# Fitting a nanobody to Mut7-C ubiquitin

The binding site on Mut7-C ubiquitin from Bacillota mixes greasy side chains with acidic and basic ones, spread over helices, strands and loops. A binder must cover the nonpolar surface without stripping water from polar groups that it cannot pair. The binder here is a nanobody, numbered sequentially along its chain, as is the target.

Target: MCGKSNKIEIRGFLQLDSYIRKKYGSMPVFLEVEGPLSGFELAYRMGIDPQDVEVIFVNGFVQGLDYTINPGDRMAFLPPGCPGPYRIALGFYGKNQDNEANFKIINRKKK

Starting nanobody: QVQLQESGGGLVQAGGSLRLSCTVSGRTEDIYRLGWFRQAAGKGREFVAAMRWRDGSTYHTDSVKGRFTISKDSAKNTMYLQMNSLKPEDTAVYYCAHIIGFSVRSRIVVVDNWGQGTQVTVSS

The predicted pose of the binder on its target:
Amino acid sequence: MCGKSNKIEIRGFLQLDSYIRKKYGSMPVFLEVEGPLSGFELAYRMGIDPQDVEVIFVNGFVQGLDYTINPGDRMAFLPPGCPGPYRIALGFYGKNQDNEANFKIINRKKK
Amino acid sequence: QVQLQESGGGLVQAGGSLRLSCTVSGRTEDIYRLGWFRQAAGKGREFVAAMRWRDGSTYHTDSVKGRFTISKDSAKNTMYLQMNSLKPEDTAVYYCAHIIGFSVRSRIVVVDNWGQGTQVTVSS
Repeated sequence: MCGKSNKIEIRGFLQLDSYIRKKYGSMPVFLEVEGPLSGFELAYRMGIDPQDVEVIFVNGFVQGLDYTINPGDRMAFLPPGCPGPYRIALGFYGKNQDNEANFKIINRKKK
Repeated sequence: QVQLQESGGGLVQAGGSLRLSCTVSGRTEDIYRLGWFRQAAGKGREFVAAMRWRDGSTYHTDSVKGRFTISKDSAKNTMYLQMNSLKPEDTAVYYCAHIIGFSVRSRIVVVDNWGQGTQVTVSS
């Protein structure tokens, strides 16, 4: 067998579960990737609007969409409304981390 | 890859109007969102407005809401920024960009590539 997987294991919750099952025909989905990518980039690739995602799980840990996902990782997209204390622990609604009204701009690295 | 070319910048008096254009070419079939950004002299680049390409739905930041309107002409692969009631503080280089990630909840926008920019100068 070849070395480590070049795929990411991907799940979705609630309406994202339904979307992924409909588009890809299975759950979980394994997508081949050439290297690390953010949750935003993975969502873009899968046709998932990031506006429909509150957080992602990566290898059992809650992360923001800007988190880097590596080949071989397991991850899930969580829409708003999933129960759990992670929303408070992350400070998702209560943390205006820089008290900015402006958007943080992230430039994708060109290859 | 998506290529972007802005036009329509210039000098205008306060209270006036200007319309910017952004023509897109290349791999346009998978465009998620396009957006307008601006950078005033000595300041960082800031997000102004975005449009989801498929359905034309828009988002504008509070500083321009009600004064600026983003729109498109799909037949021409062109996005517009109609800027009304211009103020001296709107003076900046304006950029259009291919947006591949956007979240109002997180206040994050992820840009794949930028246009060359067009100068807008609003005199008092």

All structures and outcomes are computed, and none is measured by experiment. Each step applies one or more swaps to the incumbent, the best design so far.

At the start, the nanobody's CDR3 loop runs alongside target residues K104 to R108, pairing backbone to backbone. Its framework and CDR2 cover target F103 and I105, while its Y32, R33 and R52 converge on target D49.

## Step 1: R107G

In a word, the prediction for R107G is worse. Binder R107 lies against target F103 and forms a backbone hydrogen bond with target K104. Glycine keeps the bond but leaves the ring, and the binder shifts, separating its Y32 from target D49. The long arginine side chain probably serves as cover for the aromatic surface.

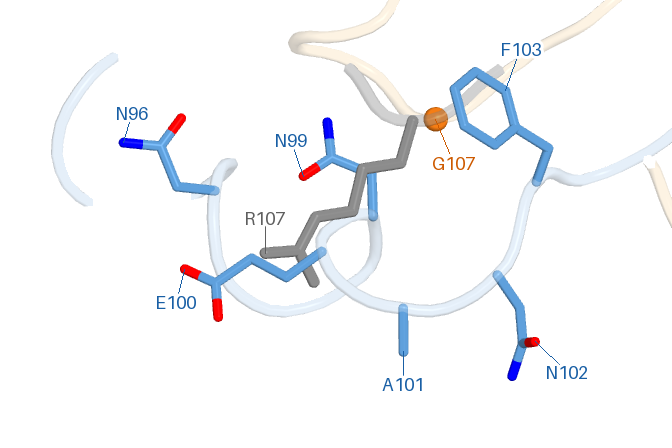
R107G near target N102 and F103, with the old side chain gray, the new one orange and target residues blue. Here and below, any dashes link polar atoms that lie close in one sampled model; the text follows the consensus of the predictions, so the two can differ.

## Step 2: I100R

Against the incumbent, I100R is predicted to lose heavily. CDR3 residue I100 rests against target Y44 and R108, whereas the arginine variant yields no reliable complex. A positive charge beside target R108 is a plausible cause.

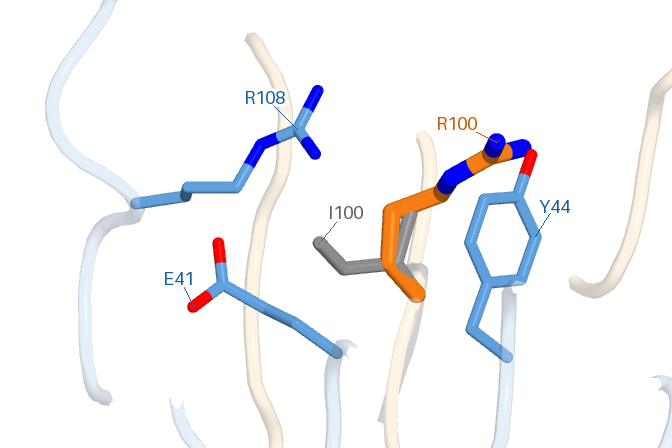
I100R laid onto the earlier pose, near target E41, Y44 and R108.

## Step 3: V109M

What V109M does is reduce predicted binding. Binder V109 touches target F103 and I105 while its backbone pairs with target K104 and I106. Methionine preserves the pairing but loses I105, and the binder moves, breaking the salt bridge from its R33 to target D49. Compact, beta-branched valine seems better suited to this strand-like stretch.

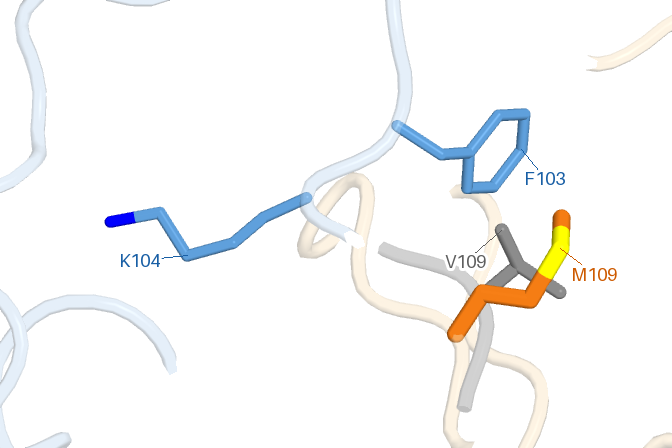
V109M near target F103 and K104, with the old binder laid onto the new pose.

## Step 4: S103P/V109K

The computed verdict on S103P/V109K is much worse. Binder S103 had touched target F40, and binder V109 target F103 and I105, but now no dependable pose emerges. Proline restricts the backbone and lysine brings charge to a greasy patch, so either could be responsible.

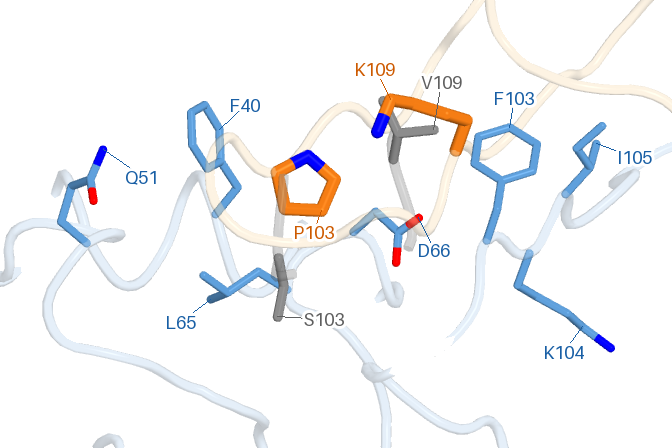
S103P/V109K among target F40, F103 and I105.

## Step 5: S103G

Compared with the incumbent, S103G likely loses on predicted binding. Glycine gives up serine's contact with target F40 and only grazes target E54 and F103. Neighboring binder V104 also loses its backbone hydrogen bond to target Q51, perhaps because the loop becomes too flexible.

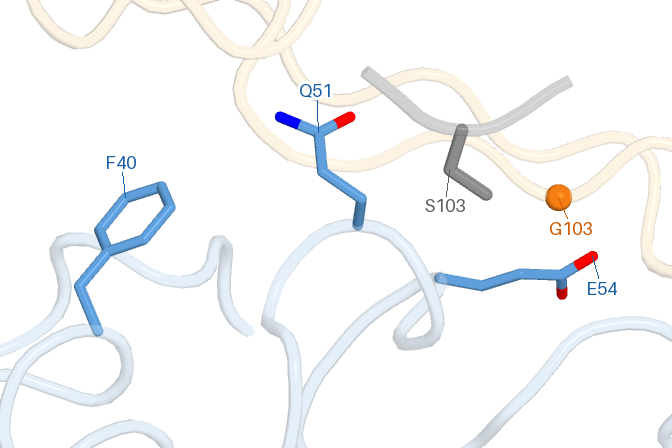
S103G near target F40, Q51 and E54.

## Step 6: I108L

The effect of I108L is weaker predicted binding. In CDR3, isoleucine meets target F40, D66 and I106; leucine keeps I106 but turns toward target V62, F92 and K104. As the binder repositions, its S103 gains a hydrogen bond to target E54, but its Y32 leaves target Y44 and D49. These side chains are isomers, so shape appears to matter here.

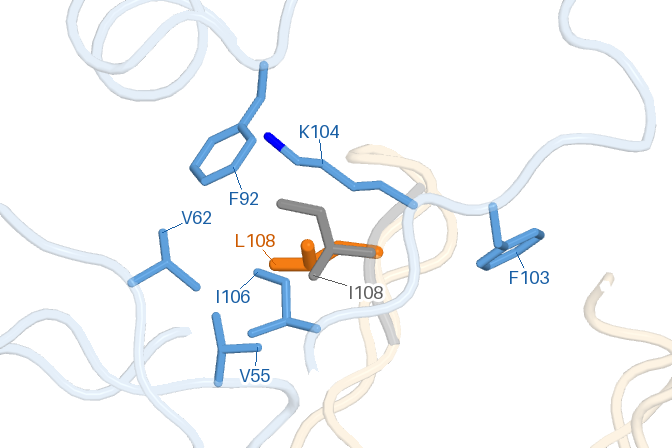
I108L near target V62, F92 and I106, with the old binder laid onto the new pose.

## Step 7: S106L

For S106L, the prediction in a word is better. Serine at this CDR3 position has no persistent partner, whereas leucine reaches target F40. Burying an aliphatic side chain against the ring probably supplies the gain. The incumbent now carries L106.

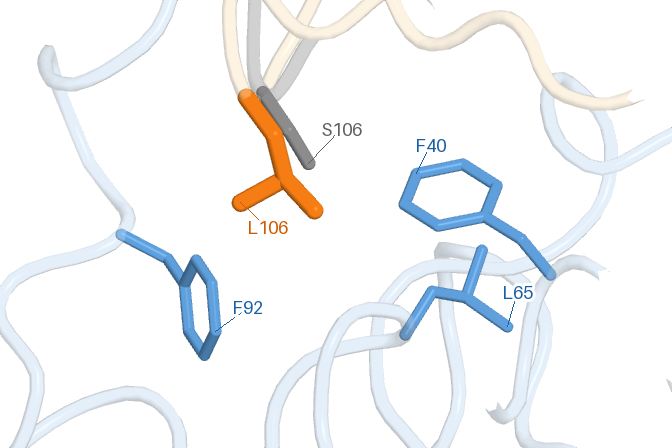
S106L near target F40, L65 and F92.

## Step 8: I108L/V111F

Against the new incumbent, I108L/V111F likely loses in modelled binding. Binder F111 retains valine's backbone bonds to target I106 and R108 and adds contact with target I105, I106 and N107. Binder L108, however, lets go of target F40 and D66, and binder Y32 slides from target Y44 and D49 toward Q51 and V53. Since I108L also lost alone, phenylalanine's own effect is unclear.

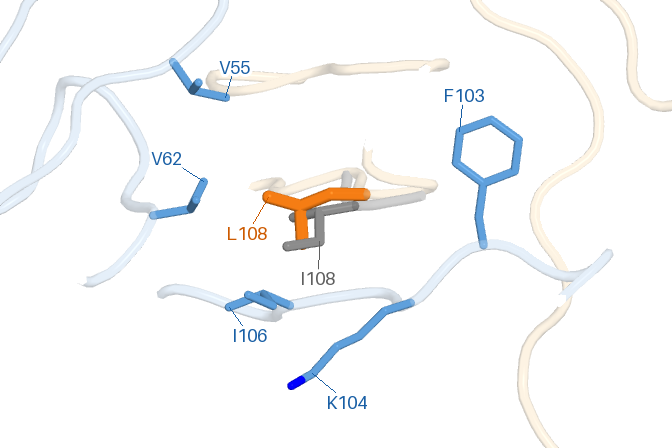
I108L near target K104 and I106, with the old binder laid onto the new pose.

## Step 9: G101N/V110I

Together, G101N/V110I lower predicted binding. Where binder G101 skimmed target F40 and P50, asparagine hydrogen-bonds to the backbone of target E54. Binder position 110 trades target F40 for D66 and I106. The binder resettles, gaining a salt bridge from its R105 to target E54 but losing the one from its R52 to target D49. Both swaps add bulk that CDR3 may struggle to accommodate.

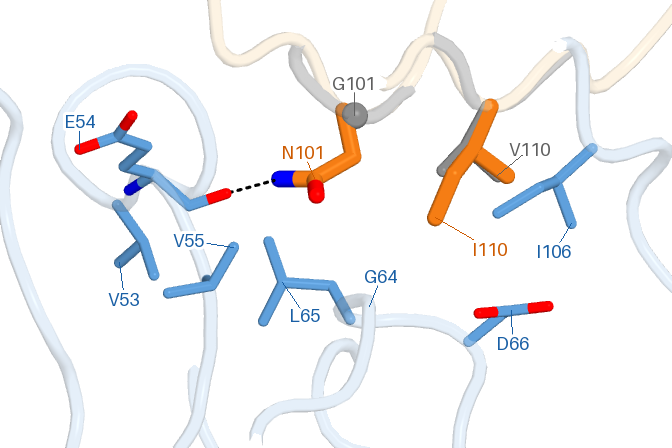
G101N/V110I near target E54, D66 and I106, with the old binder laid onto the new pose.

## Step 10: R105S/I108S

Summed up, R105S/I108S is computed to be worse. Binder position 105 makes only glancing contact either way, with target V53 and E54 before and Q97 after. Binder S108 keeps target F40 but no longer reaches D66 or I106. Lost nonpolar cover is a reasonable explanation, although neither swap is isolated.

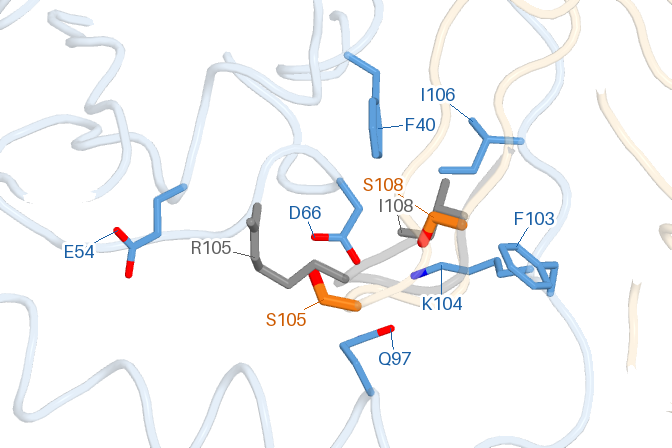
R105S/I108S near target F40, E54, Q97 and I106.

## Step 11: R105N

Set against the incumbent, R105N is expected to lose on binding. The binder's arginine only brushes target V53 and E54, and asparagine finds no lasting partner. So small a change in contacts does not explain the result well.

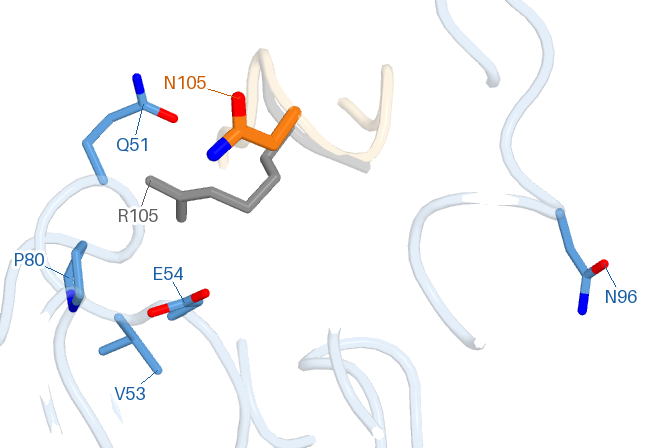
R105N near target V53 and E54.

## Step 12: I100V/R105N

What I100V/R105N does is boost predicted binding. Binder position 100 leaves target Y44 and R108, and valine instead sits against target D66 and pairs its backbone with target L65. Binder N105 hydrogen-bonds to the backbone of target C82. In this new pose, binder Y32 moves from target Y44 and D49 to F40, Q51 and the V53 backbone.

Because R105N alone lost, I100V makes the difference, though it may depend on the asparagine. The shorter side chain plausibly lets the backbones approach. Both swaps are carried forward.

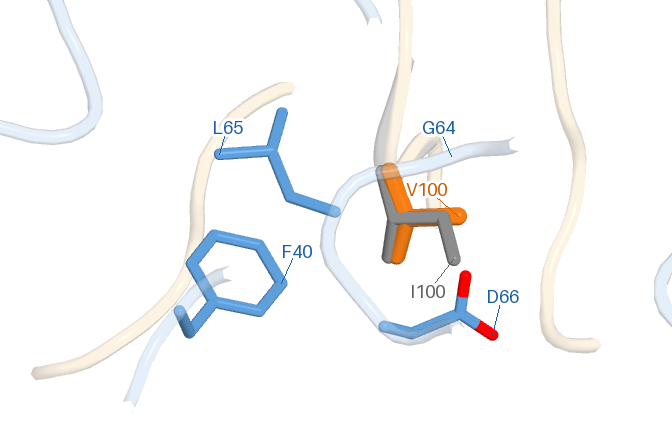
I100V near target F40, L65 and D66, with the old binder laid onto the new pose.

## Step 13: G101P

The prediction for G101P comes out far worse. Binder G101 now lies lightly along target E54, V55, G64 and L65, and with proline no credible complex forms. As the asparagine variant also suggested, this position may need glycine's small size or backbone freedom.

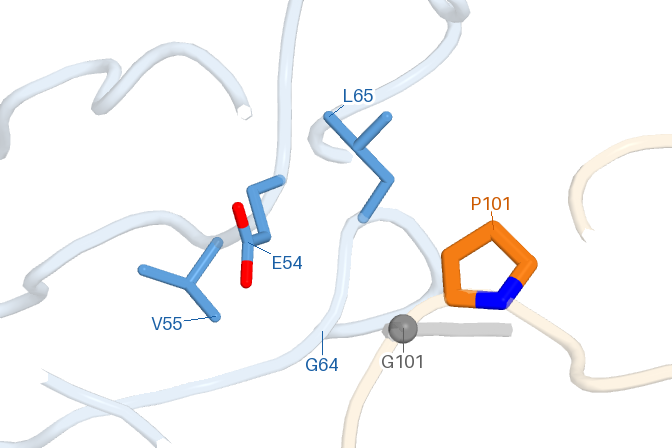
G101P near target E54, V55, G64 and L65.

## Step 14: R54S/L106S

Against the incumbent, R54S/L106S likely loses much of its predicted binding. In CDR2, R54 forms a salt bridge with target D49 and leans on target Q51; serine retains only a faint touch of Q51. Binder L106, now beside target R87, bonds to it through the backbone, and serine keeps the contact without the bond. Either loss could contribute.

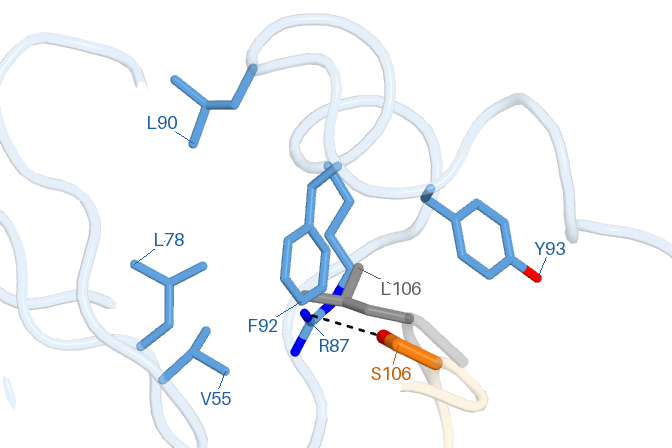
L106S near target V55, L78 and R87.

## Step 15: R54S/R107G

The pair R54S/R107G reduces modelled binding. Binder S54 again forfeits the salt bridge to target D49, and binder G107 leaves target F103 while staying paired with target K104. The drop is smaller than in step 14, which shares R54S, suggesting that L106S costs more than R107G.

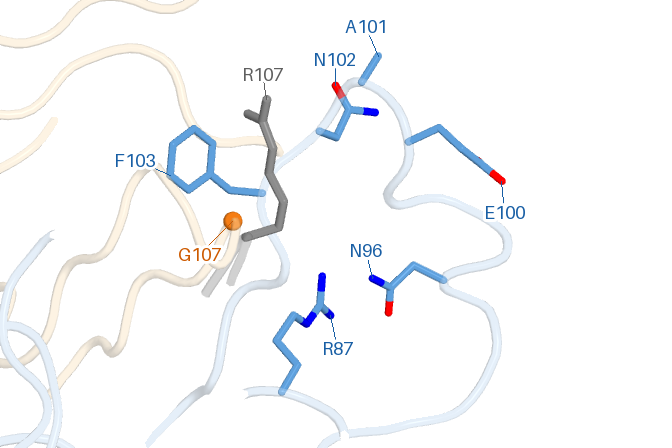
R107G near target N102 and F103.

## Step 16: L106T

In brief, L106T is predicted to be much worse. Threonine loses leucine's contact and backbone bond with target R87, and binder R33 loses a hydrogen bond to target Q51. This single swap supports the inference that binder position 106 needs a sizable nonpolar side chain.

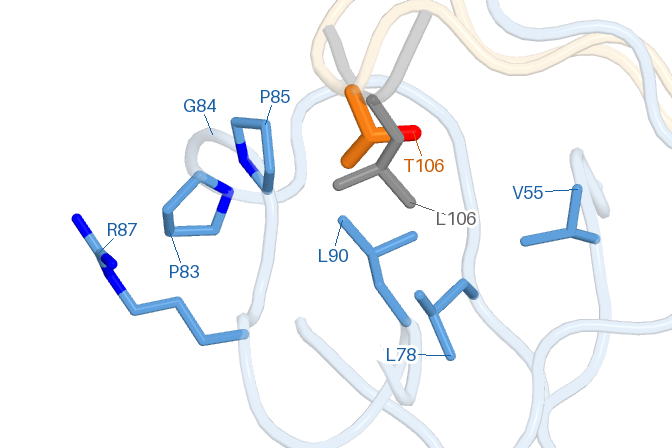
L106T near target V55, L78 and R87.

## Step 17: S103Y/V104I

Beside the incumbent, S103Y/V104I falls far behind in predicted binding. Binder S103 now hydrogen-bonds to target E54; tyrosine touches target E54 and V55 but lacks that bond. Binder position 104 stays marginal to target E54 and F103, and binder Y32 loses target L65. The missing hydrogen bond is a likely contributor, though the swaps are not separated.

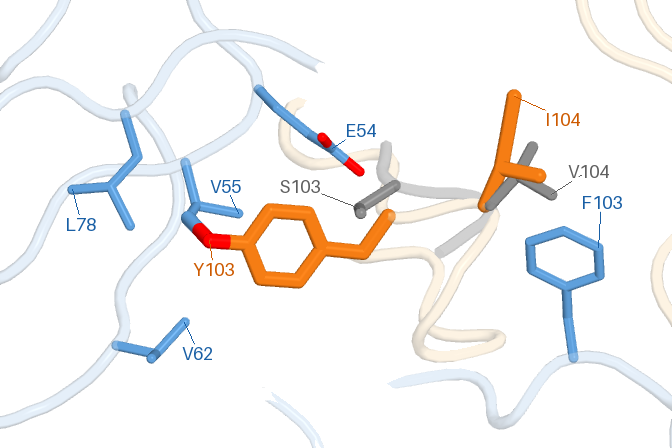
S103Y/V104I near target E54, V55 and F103.

## Step 18: V110A/D112I

What V110A/D112I does is strengthen predicted binding. Binder D112, which began salt-bridged to target R108 and K110, now sits near the like charge of target D66. Isoleucine replaces that repulsion with contact, while binder A110 eases off target G64 and I106. Binder T61 and I108 gain target F103 and V62, respectively, though binder Y32 loses target L65 and binder R33 its bond to target Q51. Charge relief is the likeliest explanation, but neither swap is tested alone. Both join the incumbent.

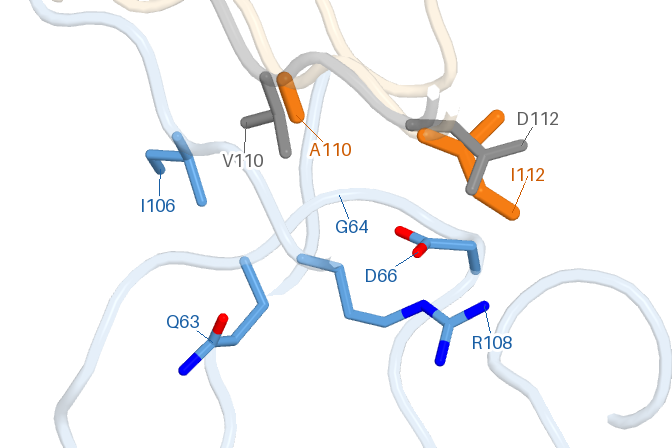
V110A/D112I near target G64, D66 and I106.

## Step 19: L106I/I112F

The computed verdict on L106I/I112F is neutral. Like leucine, binder I106 only skirts target V55 and L78, and binder F112 takes over the contact with target D66. Binder V104 and I108 pick up target F103 and K104, respectively, without evident benefit. Both swapped positions seem to tolerate another hydrophobic residue, and the incumbent stays.

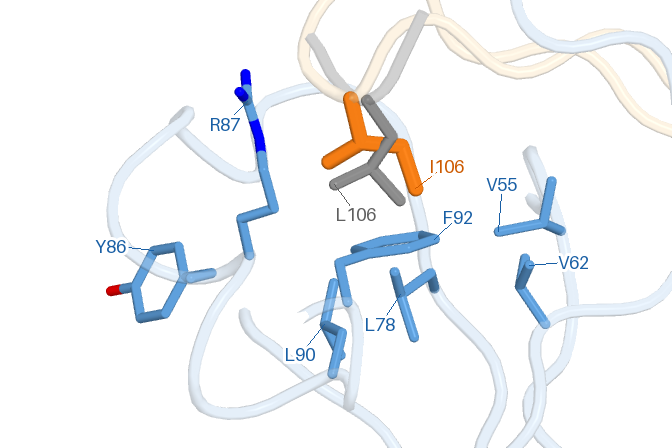
L106I near target V55, L78 and R87.

## What the target asks of a binder

The best design overall comes from step 18. It carries I100V/R105N/S106L/V110A/D112I and is predicted to bind far better than the start, with a confidently modelled interface.

Final nanobody: QVQLQESGGGLVQAGGSLRLSCTVSGRTEDIYRLGWFRQAAGKGREFVAAMRWRDGSTYHTDSVKGRFTISKDSAKNTMYLQMNSLKPEDTAVYYCAHIVGFSVNLRIVAVINWGQGTQVTVSS

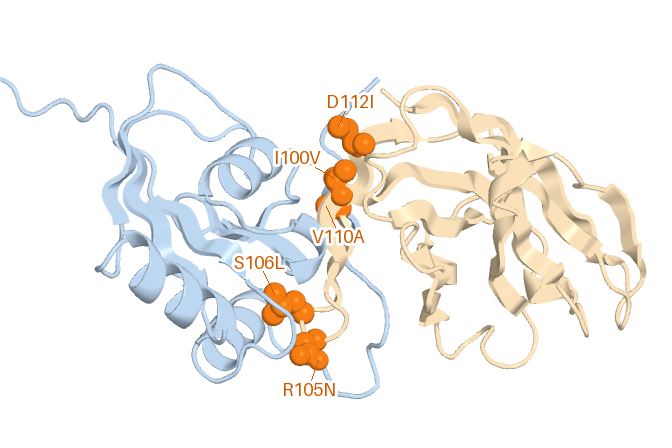
The final complex, with the target pale blue, the binder pale orange and side chains that differ from the start as orange spheres.

The predictions favor a CDR3 that pairs with the target's backbone: binder R107, V109 and V111 with target K104, I106 and R108, binder V100 with target L65, and binder F102 with target E54. Around these bonds, the target's greasy residues need cover. Binder F47, Y59, T61, F102, R107 and V109 surround target F103, while binder F37, V109 and W114 cover target I105.

Side-chain shape matters too. On the binder, the predictions favor valine at 100 and 109, glycine at 101, isoleucine at 108, and leucine or possibly isoleucine at 106. Polar partners belong opposite the target's polar edge, with binder S103 at target E54, binder R52 at target Q51 and binder R54 at target D49. Near target D66, an uncharged, hydrophobic residue at binder position 112 appears preferable to an acid.

The predictions argue against arginine at binder position 100, proline at 101, glycine at 103 or 107, and small polar residues at 106. Because the pose can move, a contact that suits one design needs checking again in the next.